# Substitutions in a minibinder against phosphoinositide phospholipase C

The binder covers a largely helical surface of phosphoinositide phospholipase C from Bdelloidea, where exposed nonpolar side chains lie among acidic and basic ones. It is a 90-residue minibinder that meets this surface with its β-strands and their connecting loops.

Target sequence, possibly a single domain of the enzyme: MGDSNPEAYNRAFQTGCRAVEIDCYDGDNGRPIVKHGFTLVKPCLFESIIRFIEPNLFKTSPYPVILDLENHCSVEQQHEMARILQDILGDRLVSESLLTKESTNLPSPEDLKYKVLVRVRK

Starting binder: MVEEIKRYPLGPGLDIFAFNVDTKNGNYRVDIEVARYEDEIRGWFYVYRRSDDKLMVEPTGTIKFPKDSPEETVVETVKKKALEEIEKLN

Predicted starting complex, target first:
Amino acid sequence: MGDSNPEAYNRAFQTGCRAVEIDCYDGDNGRPIVKHGFTLVKPCLFESIIRFIEPNLFKTSPYPVILDLENHCSVEQQHEMARILQDILGDRLVSESLLTKESTNLPSPEDLKYKVLVRVRK
Amino acid sequence: MVEEIKRYPLGPGLDIFAFNVDTKNGNYRVDIEVARYEDEIRGWFYVYRRSDDKLMVEPTGTIKFPKDSPEETVVETVKKKALEEIEKLN
Repeated sequence: MGDSNPEAYNRAFQTGCRAVEIDCYDGDNGRPIVKHGFTLVKPCLFESIIRFIEPNLFKTSPYPVILDLENHCSVEQQHEMARILQDILGDRLVSESLLTKESTNLPSPEDLKYKVLVRVRK
Repeated sequence: MVEEIKRYPLGPGLDIFAFNVDTKNGNYRVDIEVARYEDEIRGWFYVYRRSDDKLMVEPTGTIKFPKDSPEETVVETVKKKALEEIEKLN
């Protein structure tokens, strides 16, 4: 089964998977795209993929989802990906301050329920 | 003026329906995206100005439909919303 087509992401979440890998590339007009294999005639916008998967993120589990971004984007479009994630996921997106905060406490499991963690790989 | 709607399937469960809209105040392209889930359908749209491909309208959420809604009904409802937003662009 192809990993990067939109249905595959939702199928993974439906079976209890809490991490998905998204291959991100620069797109036209400053709009990041997701490329997968050789099967799509037209690449999907990154925004469309995030909006597509958003309703399924917590249907089967309240525990955090990891979006594992394989990043091939320019700095400009990395900023656009961050904006998109913030716009669609909002408060569910775990902030850098929550993860990197050097306060007296690490996030509890309850702090991470219904949260999305983003991990960027090169 | 609204041109013929063209359909671009991206894979099972996600389609784009695109059309042009010409007005006295500007010429636009609308991309309607329709997502099908086990229990519902969601639609949203983008409006671009055709002269420079600038994104003029972004979705602030999705429009929800029962899972058995006819595709034509979904697309027409989202199209109506897109046209309303285009009217606000000036």

All structures and outcomes here are predictions drawn from a modelled interface, not measurements.

At the start, binder residues L14, A35 and Y37 gather around target F52, while W44 and Y46 lie against target R51 and E47, respectively. Each mutant is made from the reference, the best design so far, and compared with it. The starting binder is the first reference.

## Y46K

With Y46K, computed binding goes down. In the reference, Y46 on strand 4 rests against target E47 and hydrogen-bonds to it. Lysine might seem a natural partner for glutamate, but the mutant cannot be placed on the target with confidence. A flexible charged chain is probably a poor replacement for the ring's packing surface.

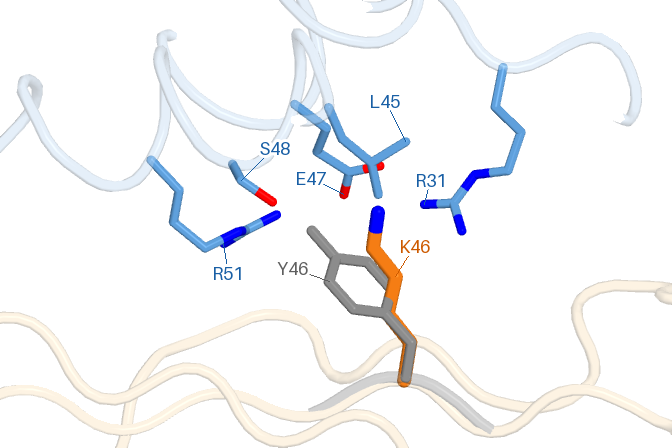
Y46K overlaid on the reference pose, with the old side chain gray, the new one orange, and target R31, L45, E47, S48 and R51 blue. Dashes in these pictures mark polar contacts in a single prediction; some don't hold up in repeat predictions, and the text doesn't count them.

## A35I

The A35I mutant is less likely to bind, by the model. The alanine methyl group on strand 3 sits against target F52. Isoleucine offers more nonpolar surface but yields no reliable pose, which suggests that there is little room for it.

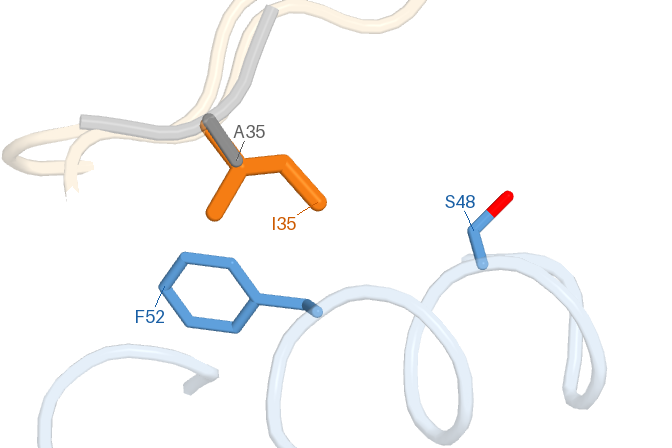
A35I overlaid on the reference pose beside target S48 and F52.

## E38S and L55V

When E38S and L55V are combined, the modelled interface deteriorates. Both are loop positions at the rim, where E38 grazes target Q14 and L55 grazes target R31. The mutant's placement is uncertain, and such marginal contacts do not explain the loss.

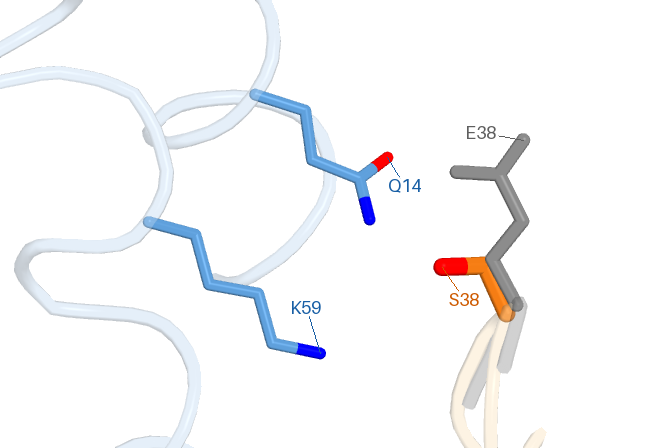
E38S with target Q14 and K59.

## R36I

R36I, on strand 3, leaves computed binding about the same. The arginine only brushes target F52. The mutant adopts a different pose, in which isoleucine is just as lightly in touch with target R18 and A19. The substitution is not kept.

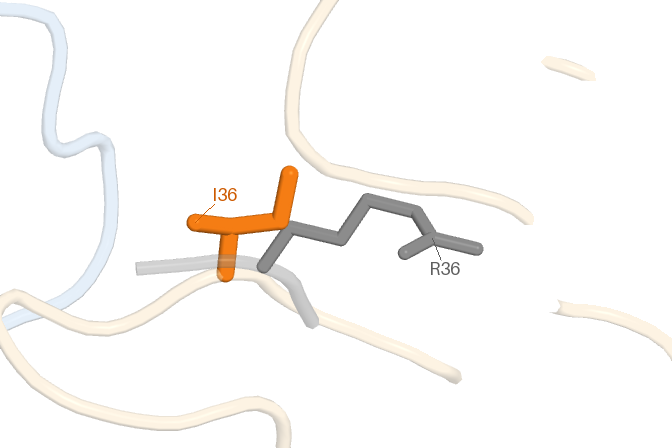
R36I, with the reference binder superimposed on the mutant's pose.

## Y37R

Computed binding goes down with Y37R. The tyrosine on strand 3 lies against target F52 and P55 and donates a hydrogen bond to the F52 backbone. No dependable pose emerges with arginine, whose charge plausibly suits this nonpolar patch less well than an aromatic ring does.

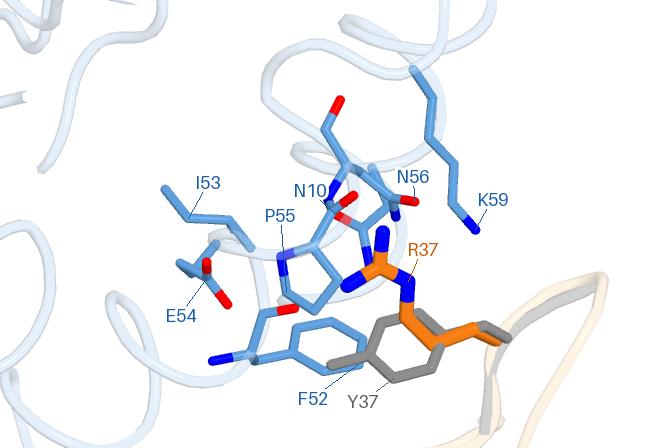
Y37R overlaid on the reference pose near target F52, P55, N56 and K59.

## E40Q and E58L

Together, E40Q and E58L make the binder less likely to bind, by the model. E40 on strand 4 hardly reaches target P55. Loop residue E58 sits near the like charge of target E47 but forms a salt bridge with target R83. Leucine would remove both the repulsion and the attraction. Losing the bridge may matter, although two substitutions and an uncertain pose leave the cause open.

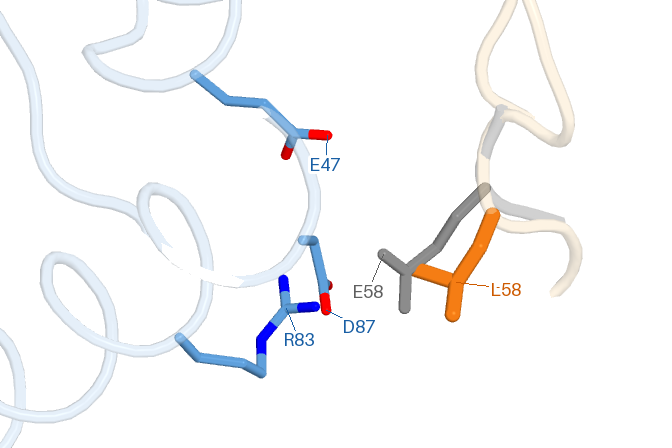
E58L overlaid on the reference pose with target E47, R83 and D87.

## R42M

The modelled interface deteriorates with R42M. Arginine on strand 4 forms a salt bridge with target E54 and leans on target P55. Methionine cannot make the bridge, and without a trustworthy pose it is unclear whether the packing survives.

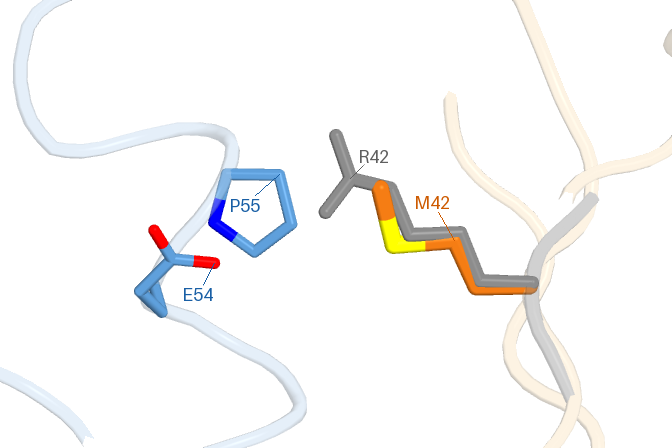
R42M overlaid on the reference pose beside target E54 and P55.

## A35V and D53L

For the pair A35V and D53L, computed binding goes down. Binder A35 contacts target F52, whereas loop residue D53 only skims target N29. The mutant's contacts cannot be assigned reliably. Valine branches at its β-carbon as isoleucine does, so crowding at position 35 is again plausible, but D53L may contribute.

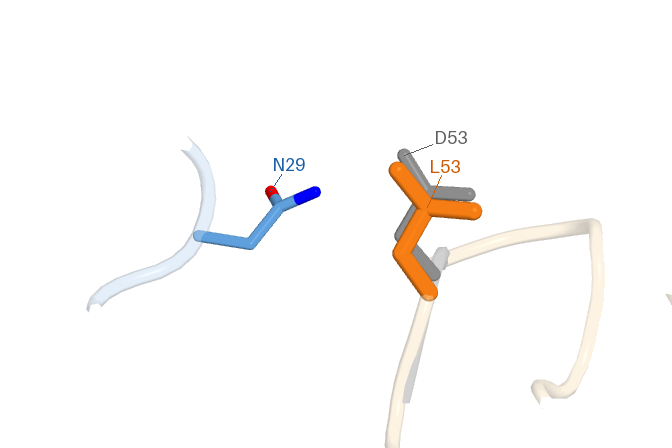
D53L overlaid on the reference pose near target N29.

## Y46W and P59E

The mutant carrying Y46W and P59E is less likely to bind, by the model. It alters the ring against target E47 and the loop proline against target R51, and no convincing pose results. Tryptophan may be too bulky, or glutamate may loosen the loop while adding negative charge near target E47. The two effects cannot be separated.

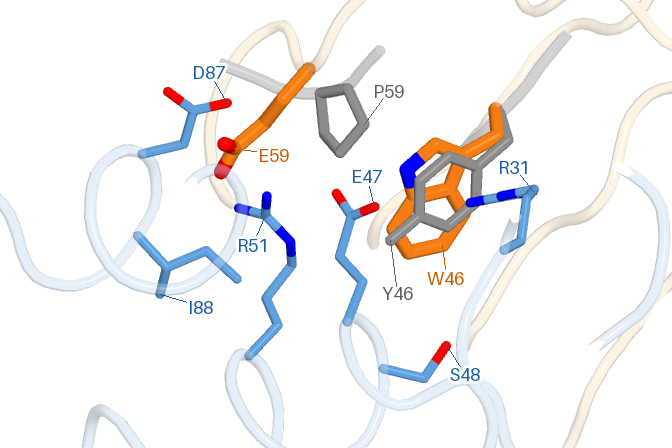
Y46W and P59E overlaid on the reference pose among target R31, E47, R51 and D87.

## R42H

With R42H, the modelled interface holds about level. Histidine keeps the contact with target P55 but gives up the salt bridge to target E54. The bridge therefore seems dispensable, and its loss alone is unlikely to explain R42M. The reference retains arginine.

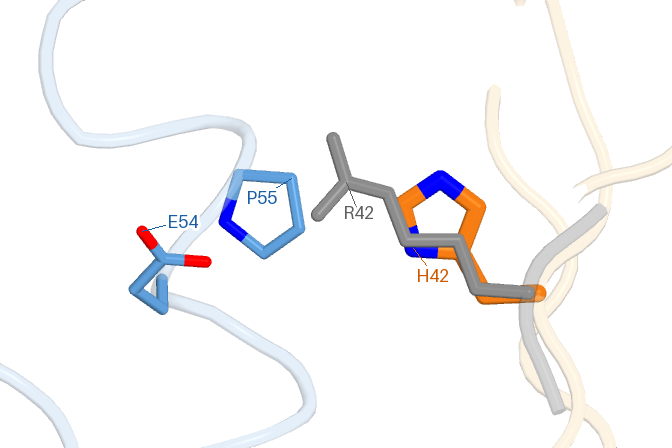
R42H with target E54 and P55.

## G13N

Computed binding goes up with G13N. The loop glycine has no side chain and scarcely meets target F52, whereas asparagine lies against target E7 and hydrogen-bonds to it, an amide being a good donor to a carboxylate. Elsewhere, the backbone of binder P59 gains a hydrogen bond to target R51, and binder T62 loses its contact with that residue. The benefit may thus be partly indirect. This mutant becomes the reference.

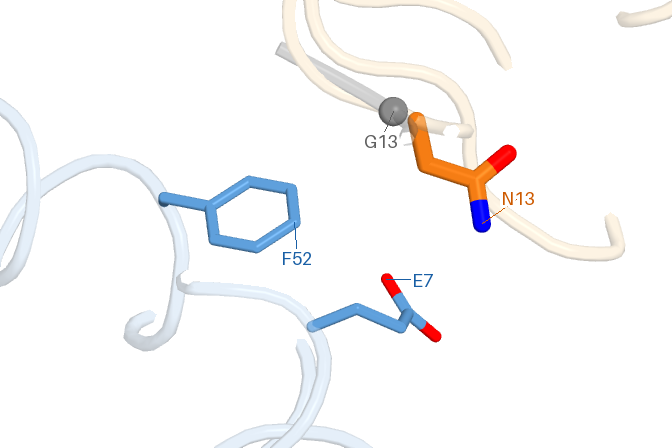
G13N with target E7 and F52.

## R42N

R42N makes the binder less likely to bind, by the model. The short asparagine loses the bridge to target E54 and nearly all contact with target P55. Taken together, the substitutions at position 42 suggest a need to cover P55, which arginine and histidine meet. Methionine is long enough, so shape or polarity presumably counts too.

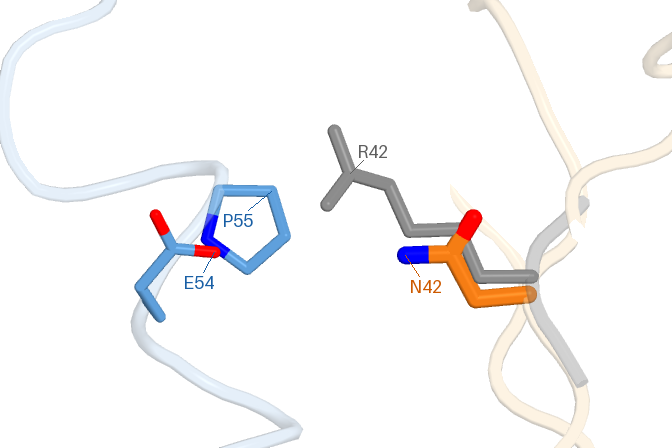
R42N with target E54 and P55.

## Y37H and Y46F

When Y37H and Y46F are combined, the modelled interface improves. H37 preserves the packing against target F52 and P55, and exchanges the hydrogen bond to the F52 backbone for one to target N56. In the current reference, Y46 touches target E47 without hydrogen-bonding, so its hydroxyl is probably cheap to lose. F46 keeps that contact and adds nonpolar target L45. Neither substitution can be credited alone, and both pass into the new reference alongside G13N.

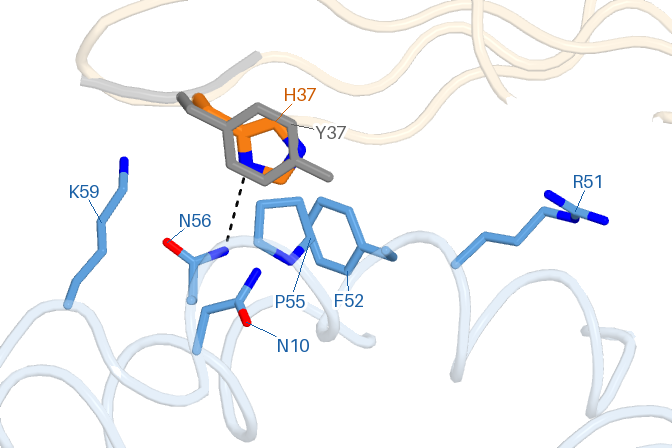
Y37H among target N10, R51, F52, P55, N56 and K59.

## A35M and H37W

With A35M and H37W, computed binding goes down sharply. Both positions face target F52, and H37 also contacts target P55 and N56. The mutant has no credible pose. Enlarging two neighbouring side chains probably overfills the space and may disrupt the hydrogen bond to N56, though the share of each is unknown.

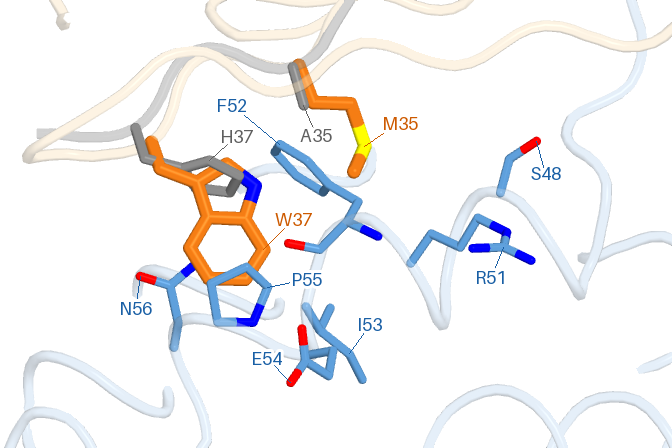
A35M and H37W overlaid on the reference pose near target S48, F52, P55 and N56.

## E58R

The E58R mutant is more likely to bind, by the model. In the reference, the loop glutamate pairs with target R83 but lies close to the acidic target residues E47 and E80. Arginine instead pairs with target D87, although it approaches the like charge of target R51. On balance, this neighbourhood appears to prefer a positive side chain. Binder P59 also gains contact with target E47, while binder N13 loses its hydrogen bond to target E7. E58R joins the reference.

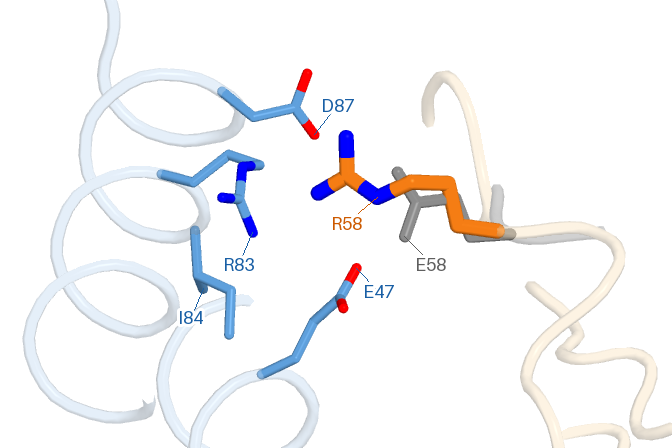
E58R with target E47, R83, I84 and D87.

## L14I and W44Y

The modelled interface deteriorates greatly with L14I and W44Y. L14 on strand 2 fits against target P6 and F52, and W44 on strand 4 covers target R51. Both substitutions look conservative, yet the mutant cannot be positioned reliably. Moving the branch point at position 14 may spoil the fit, or the smaller ring at position 44 may cover too little of the arginine.

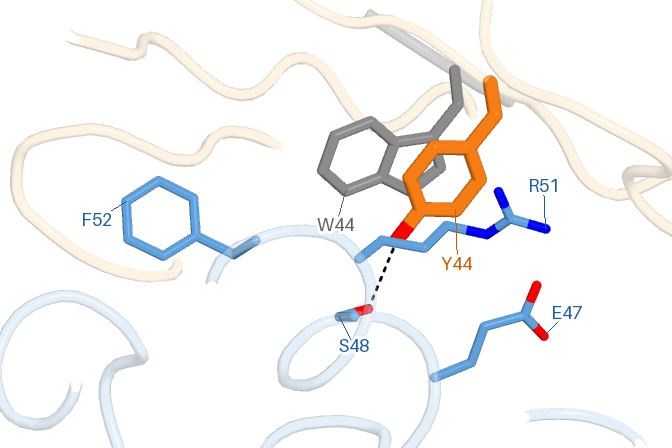
W44Y overlaid on the reference pose with target E47, S48, R51 and F52.

## The final design: G13N, Y37H, Y46F and E58R

The best design overall carries G13N, Y37H, Y46F and E58R. By the model, it is far more likely to bind than the starting binder, and its interface is predicted with confidence.

Final binder: MVEEIKRYPLGPNLDIFAFNVDTKNGNYRVDIEVARHEDEIRGWFFVYRRSDDKLMVRPTGTIKFPKDSPEETVVETVKKKALEEIEKLN

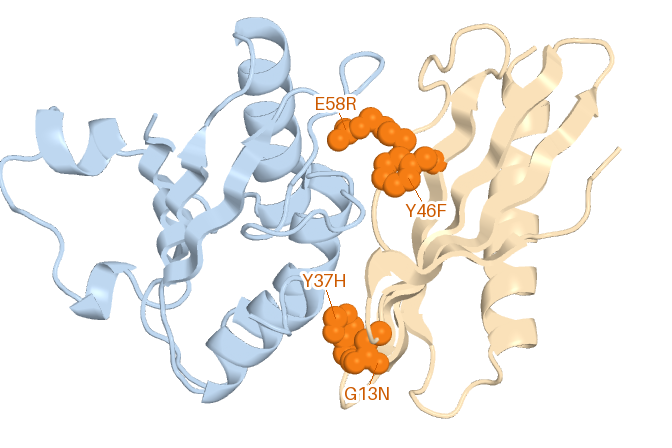
The whole final complex, with the target pale blue, the binder pale orange, and side chains that differ from the start as orange spheres.

## What this target wants from a binder

The predictions favor a close fit around target F52, provided by leucine at binder position 14, a small alanine at 35 and a modest ring at 37, where histidine also reaches target N56. Asparagine is preferred to glycine at 13, and in the final design it too rests on F52.

On strand 4, they favor tryptophan at 44 over target R51 and a six-membered ring at 46 against target E47, with phenylalanine tested only alongside H37. Position 42 accepts arginine or histidine against target P55. Around this core, binder R58 pairs with target D87, D39 pairs with target K59, E33 hydrogen-bonds to target S48, and P59 lies against target E47 and R51.

The predictions argue against isoleucine at binder position 35, flexible cations in place of the rings at 37 and 46, and methionine or asparagine at 42. Other enlargements at 35, tryptophan at 37 or 46, leucine at 58 and changes at 14, 44 or 59 also call for caution, although that evidence comes only from paired substitutions.